# Editing an antibody Fv against a cupin domain protein

The target was a cupin domain-containing protein from Eubacteriales: MNCEKCAEQRDYGMNPYVVNAEQCTIQNRNYRRAVWTGCYLQMTVMSISACEETGPEFHKDMDQYIRVEQGNAIVKVGRRRKCMDLQESMCRGDAVFVPSGNWHNIINIGKIPLKLSVIYAPPHYRKGTVNQTKTDDLHR

The starting Fv, numbered sequentially along each chain: VH: QVQLQESGPGLVKPSETLSLTCAVSGYSNLSTIVFGWIRQPPGKGLEWIGSIFGSGAAKYNPSLKSRVTISVDTSKNQFSLKLSSVTAADTAVYYCAGLDLLNLAKENWGQGTLVTVSS VL: QSVLTQPPSVSAAPGQKVTISCSGSSSNIGSKDVSWYQQLPGTAPKKLIYDDELRASGIPDRFSGSKSGTSATLGITGLQTGDEADYYCGTWDSSRGWVFGGGTKLEIK

Every structure and binding effect described here was computed, and none was measured.

## 1. Heavy-chain Phe53→Ser

We began in CDR-H2, where heavy-chain Phe53 lay against the target's Cys51 and Ile109. Serine there was predicted to weaken binding severely. The candidate could not be placed reliably on the target, probably because a small polar side chain left that nonpolar patch uncovered.

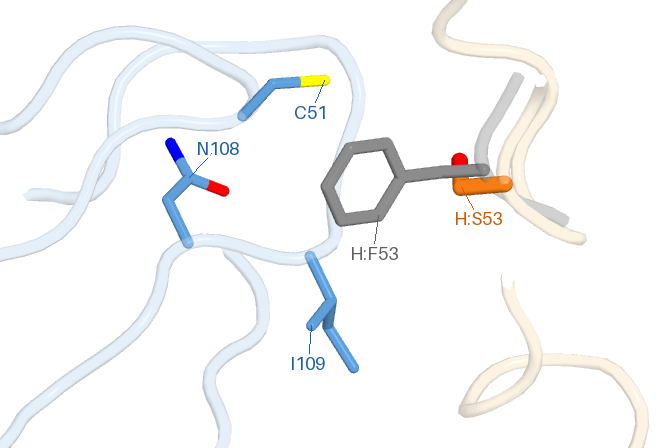
Heavy-chain Phe53→Ser by target Cys51 and Ile109, with the old side chain gray, the new one orange and target residues blue. In every panel, a dashed line is a polar contact in that particular model; the description keeps to bonds found in a majority of the models.

## 2. Heavy-chain Leu101→Phe

Over in CDR-H3, heavy-chain Leu101 touched target Ile74 and made a backbone hydrogen bond to target Lys76. The phenylalanine candidate scored below the working design. It kept both contacts and reached target Ile107, but heavy-chain Ser55 lost target Gly110, and light-chain Lys32 came close to the like-charged target Lys134. The larger ring may have shifted the fit elsewhere.

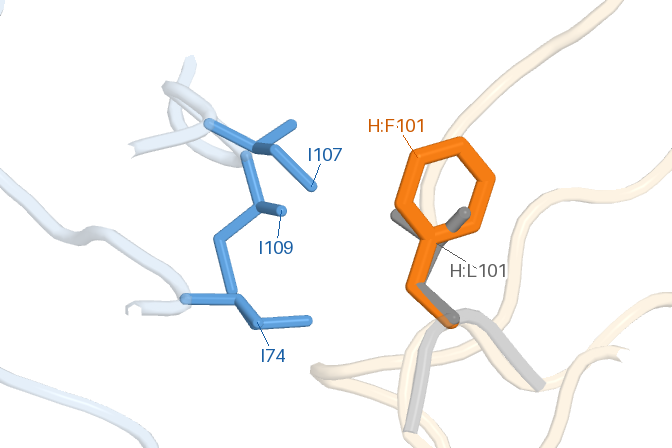
Heavy-chain Leu101→Phe near target Ile74, Ile107 and Ile109.

## 3. Heavy-chain Phe53→Trp

What about tryptophan in place of heavy-chain Phe53, the ring on target Cys51 and Ile109? This edit was predicted to be neutral, and phenylalanine stayed. Tryptophan covered the same pair, which suggested that the patch had room for a larger aromatic but offered it nothing extra.

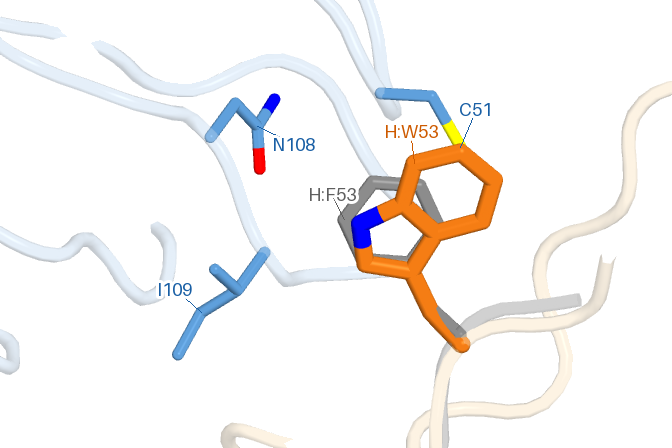
Heavy-chain Phe53→Trp beside target Cys51 and Ile109.

## 4. Heavy-chain Ala57→Ser

Heavy-chain Ala57, in CDR-H2, rested against target Lys111. Changing it to serine was disfavored by the calculation. Serine only grazed target Ala50, Cys51, Gly110 and Lys111, and heavy-chain Lys59 stopped packing against target Cys51. A plain methyl group perhaps suited this spot better than a hydroxyl without a partner.

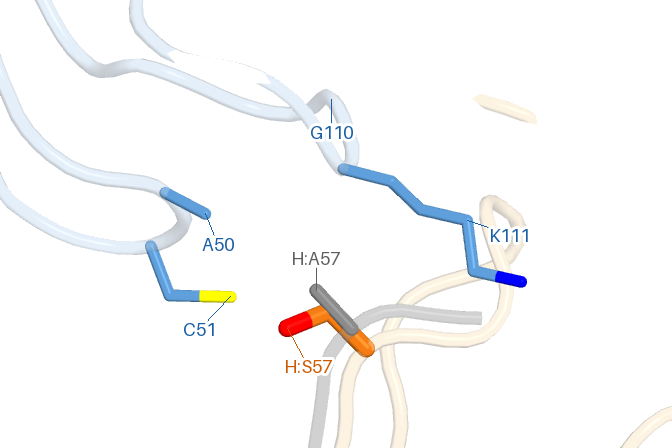
Heavy-chain Ala57→Ser among target Ala50, Cys51, Gly110 and Lys111.

## 5. Heavy-chain Ser55→Leu

In the same loop, heavy-chain Ser55 hydrogen-bonded to the backbone of target Ile109 and touched target Gly110. Leucine was predicted to strengthen binding, and this candidate became the working design. The hydrogen bond was gone, but leucine spread across target Asn72, Ile109 and Gly110. The wider packing apparently outweighed the lost polar contact.

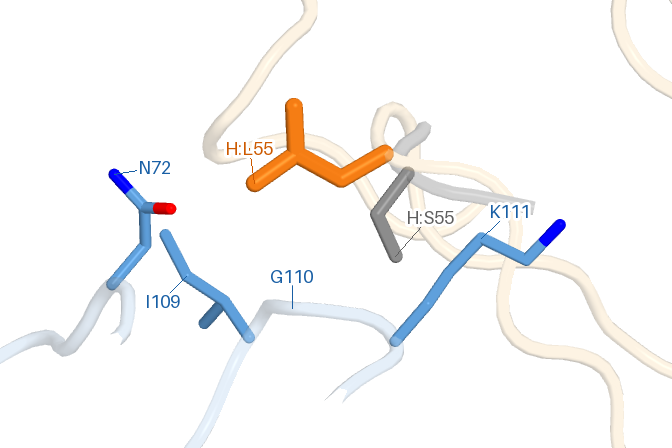
Heavy-chain Ser55→Leu near target Asn72, Ile109 and Gly110.

## 6. Heavy-chain Leu55→Tyr

Next, the new heavy-chain Leu55, lying across target Asn72, Ile109 and Gly110, became tyrosine. The candidate was predicted to bind worse, so leucine remained. Notice that tyrosine kept all three neighbors and even added a hydrogen bond to target Asn72. The contacts alone did not explain the result, though a flat, bulky ring may have fitted less comfortably.

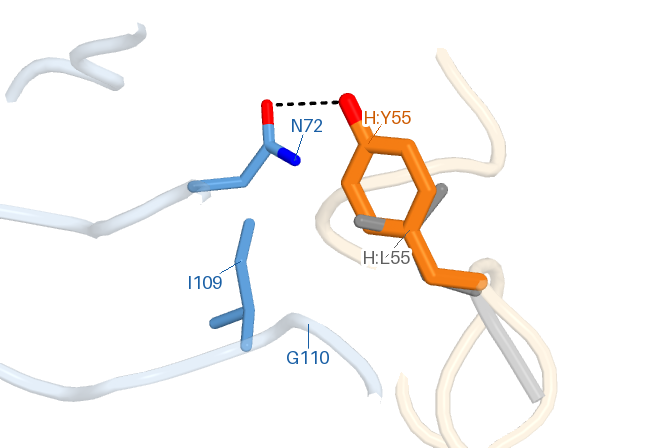
Heavy-chain Leu55→Tyr against target Asn72, Ile109 and Gly110.

## 7. Heavy-chain Gly56→Arg

One position along, heavy-chain Gly56 only brushed target Lys111. Arginine here was predicted to be strongly deleterious, and no dependable binding geometry emerged. A long, positive side chain could have crowded the interface or repelled that lysine, or the loop may have needed glycine's backbone freedom. One substitution could not separate these possibilities.

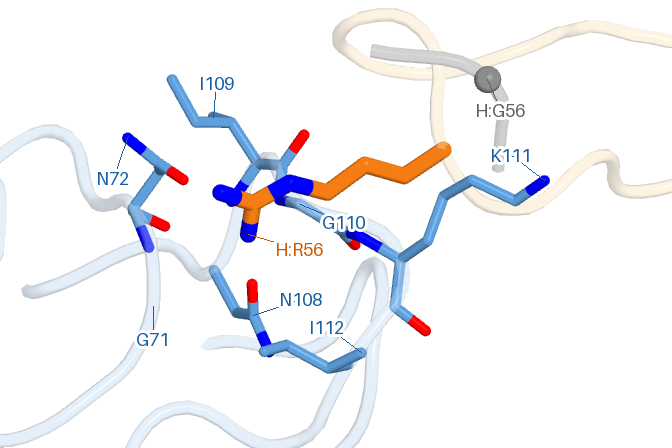
Heavy-chain Gly56→Arg, laid onto the earlier design's pose, near target Ile109, Gly110 and Lys111.

## 8. Heavy-chain Leu102→Phe

Back in CDR-H3, heavy-chain Leu102 sat on the target's strand residues Ile74, Gln87 and Glu88. With phenylalanine, the candidate scored above the working design and replaced it. The ring met the same three residues, while heavy-chain Leu55 slipped off target Gly110. With no new partner to credit, a plausible reason was that the broader side chain covered this surface more fully.

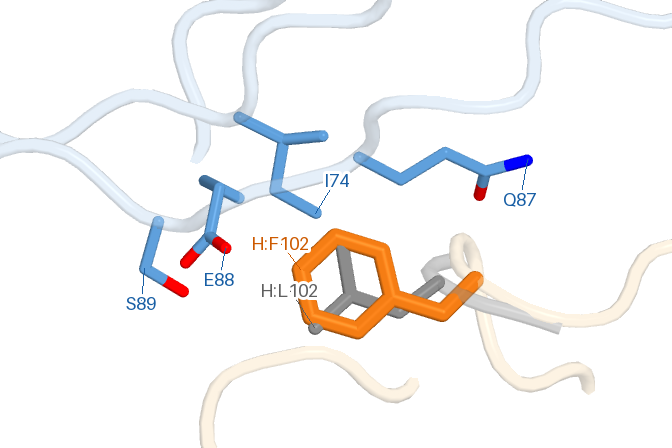
Heavy-chain Leu102→Phe over target Ile74, Gln87 and Glu88.

## 9. Heavy-chain Phe102→Tyr

This edit added a hydroxyl to heavy-chain Phe102, the ring over target Ile74, Gln87 and Glu88. It was predicted to weaken binding and was dropped. Tyrosine retained the packing and hydrogen-bonded to both the backbone and side chain of target Ser89. Those bonds may not have repaid the cost of stripping water from the polar groups.

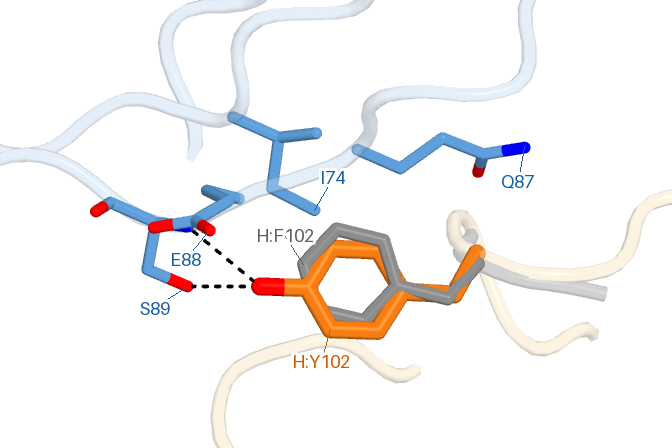
Heavy-chain Phe102→Tyr near target Ile74, Gln87, Glu88 and Ser89.

## 10. Heavy-chain Phe102→Ala

Here heavy-chain Phe102, still on target Ile74, Gln87 and Glu88, was cut back to alanine. The calculation strongly disfavored the edit. Alanine scarcely reached target Ile74 and Gln87, and although heavy-chain Leu55 regained target Gly110, that did not compensate. Nonpolar bulk seemed to be what this position supplied.

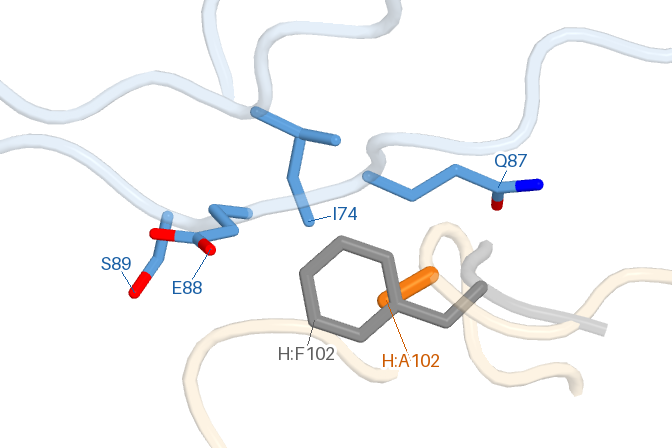
Heavy-chain Phe102→Ala by target Ile74, Gln87 and Glu88.

## 11. Heavy-chain Thr32→His

Turning to CDR-H1, heavy-chain Thr32 also leaned on target Ile74. A histidine there scored about level with the working design, which kept its threonine. Histidine made the same contact and found no other, so the position appeared to allow some variation in size and shape.

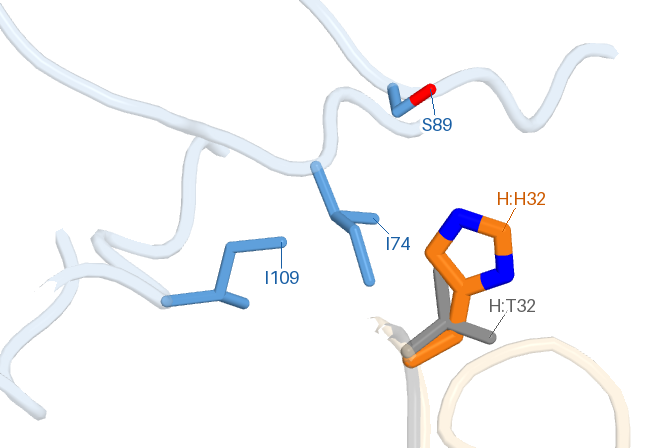
Heavy-chain Thr32→His near target Ile74, Ser89 and Ile109.

## 12. Heavy-chain Phe53→Asp

We returned to heavy-chain Phe53 and its contacts with target Cys51 and Ile109, this time with aspartate. The candidate was predicted to bind far worse, and its position on the target was uncertain. Taken with serine and tryptophan, this suggested that the patch needed a large hydrophobic cover, which a short, charged group could not provide.

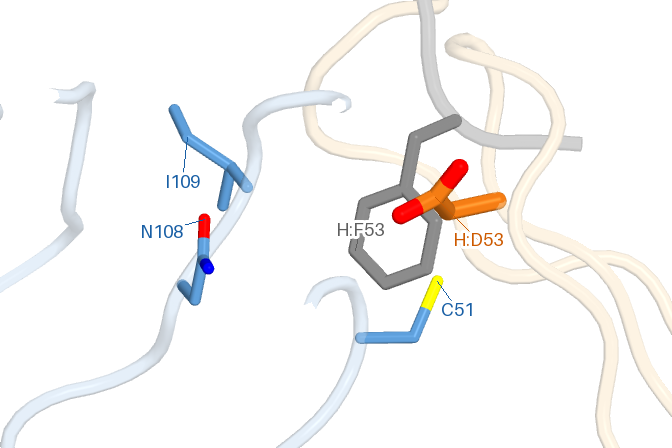
Heavy-chain Phe53→Asp beside target Cys51 and Ile109.

## 13. Heavy-chain Ala57→Ser

Heavy-chain Ala57, against target Lys111, was changed to serine again, now with heavy-chain Leu55 and Phe102 in place. The edit was predicted to be deleterious. This time serine kept the contact with target Lys111, so the loosened packing seen earlier could not be the whole story. An unpaired hydroxyl remained a possible explanation for both results.

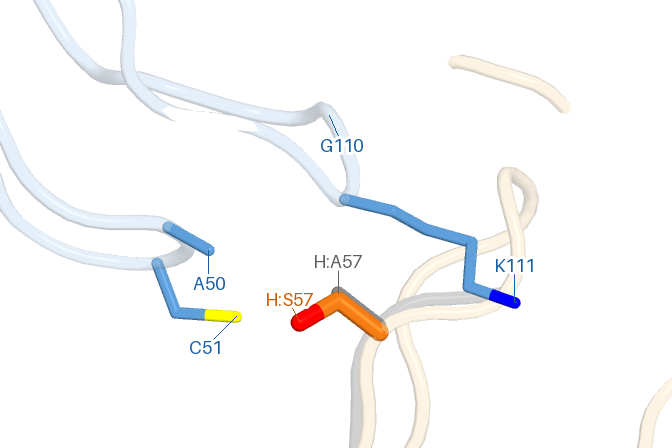
Heavy-chain Ala57→Ser near target Cys51, Gly110 and Lys111.

## 14. Heavy-chain Leu55→Phe

At this stage heavy-chain Leu55 touched target Asn72 and Ile109. Phenylalanine in its place scored below the working design, despite meeting the same two residues. Since tyrosine had also fallen short, the likely trouble was the aromatic shape they shared, more than tyrosine's hydroxyl.

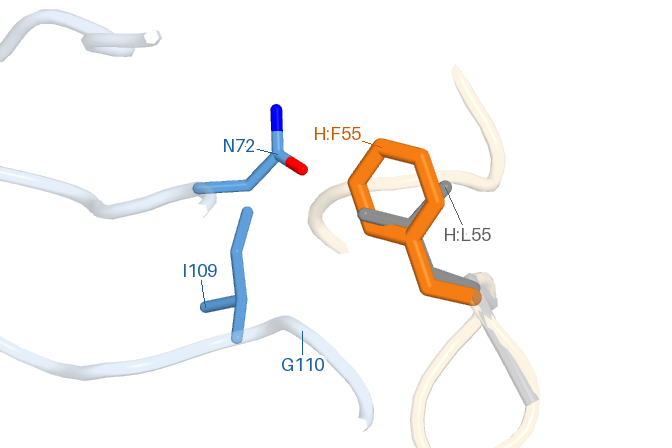
Heavy-chain Leu55→Phe near target Asn72, Ile109 and Gly110.

## 15. Heavy-chain Leu55→Ser

This candidate swapped heavy-chain Leu55, on target Asn72 and Ile109, back to the original serine. The reversal was predicted to weaken binding. Serine recovered its hydrogen bond to the backbone of target Ile109 and its contact with target Gly110, but gave up the packing on Asn72 and Ile109. Again, aliphatic packing seemed worth more here than that bond.

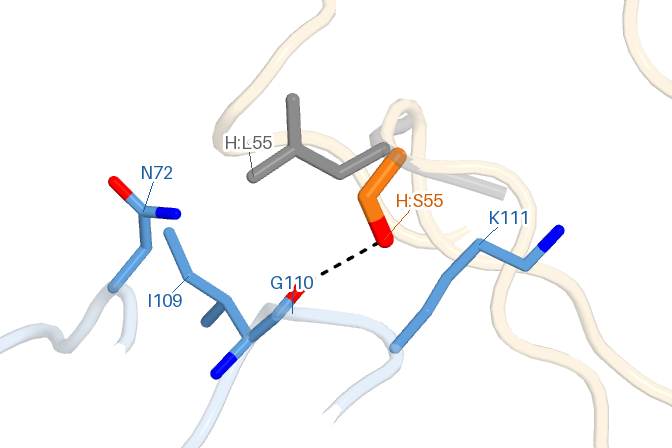
Heavy-chain Leu55→Ser by target Asn72, Ile109 and Gly110.

## 16. Light-chain Asp51→Tyr

Now to CDR-L2, where light-chain Asp51 made a backbone hydrogen bond with target Lys82. Tyrosine was predicted to be beneficial and was carried into the working design. It preserved that bond and also packed against the lysine, as light-chain Glu53 now did too. Lysine has a long hydrocarbon stem, and an aromatic ring alongside it probably added useful contact.

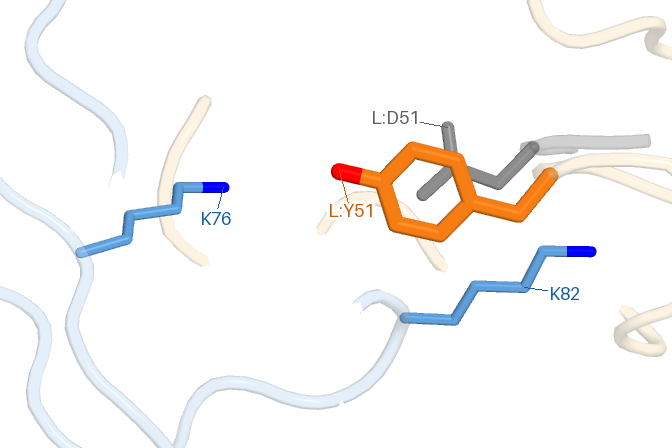
Light-chain Asp51→Tyr near target Lys76 and Lys82.

## 17. Light-chain Asp52→Ala

Next door, light-chain Asp52 formed a salt bridge with target Lys82. Replacing it with alanine was predicted to leave binding about unchanged, so aspartate stayed. Alanine made no lasting contact with the target. The bridge apparently contributed little, perhaps because other acidic light-chain residues lay near the same lysine.

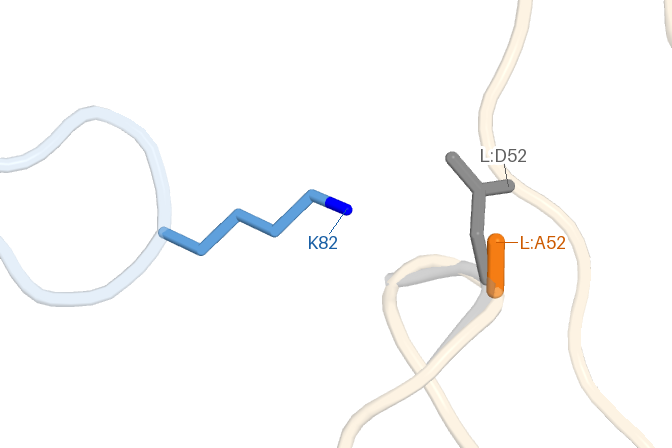
Light-chain Asp52→Ala beside target Lys82.

## The final design and what the target wants

The best design was candidate 16, carrying heavy-chain Ser55→Leu/Leu102→Phe and light-chain Asp51→Tyr. It was predicted to bind far better than the start, with a confidently modelled interface.

Its sequence was: VH: QVQLQESGPGLVKPSETLSLTCAVSGYSNLSTIVFGWIRQPPGKGLEWIGSIFGLGAAKYNPSLKSRVTISVDTSKNQFSLKLSSVTAADTAVYYCAGLDLFNLAKENWGQGTLVTVSS VL: QSVLTQPPSVSAAPGQKVTISCSGSSSNIGSKDVSWYQQLPGTAPKKLIYYDELRASGIPDRFSGSKSGTSATLGITGLQTGDEADYYCGTWDSSRGWVFGGGTKLEIK

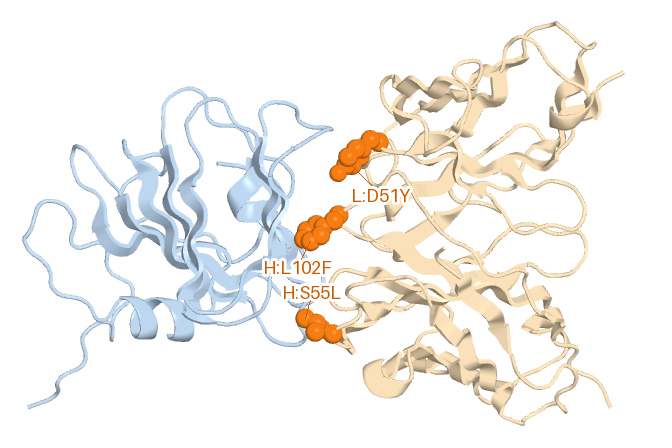
The final complex, with the target pale blue, the binder pale orange and the side chains that differ from the start as orange spheres.

So what did the predictions favor? In CDR-H2, they favored a large aromatic, phenylalanine or tryptophan, at heavy-chain 53 over target Cys51 and Ile109. At heavy-chain 55, against target Asn72, Ile109 and Gly110, leucine was preferred to serine and to both rings tried. Beside target Lys111, heavy-chain Gly56 and Ala57 were best left small. Heavy-chain Lys59, never edited, bonded to the backbone of target Cys51 and paired with target Glu52.

Around target Ile74, the predictions favored leucine at heavy-chain 101 and phenylalanine at 102, while heavy-chain 32 accepted threonine or histidine. At target Lys82, they favored tyrosine at light-chain 51, with Glu53 and Leu54 packing alongside, and the salt bridge from light-chain Asp52 appeared dispensable. Light-chain Asp33, also untested, ended up paired with target Arg81.

The largest predicted losses came from putting small polar residues at heavy-chain 53, arginine at 56 or alanine at 102. Extra bulk at heavy-chain 101 and a hydroxyl at 57 were also disfavored, as were the tyrosines at 55 and 102, despite their added hydrogen bonds. On this target, the predictions favored nonpolar packing of the right size and shape over additional polar contacts.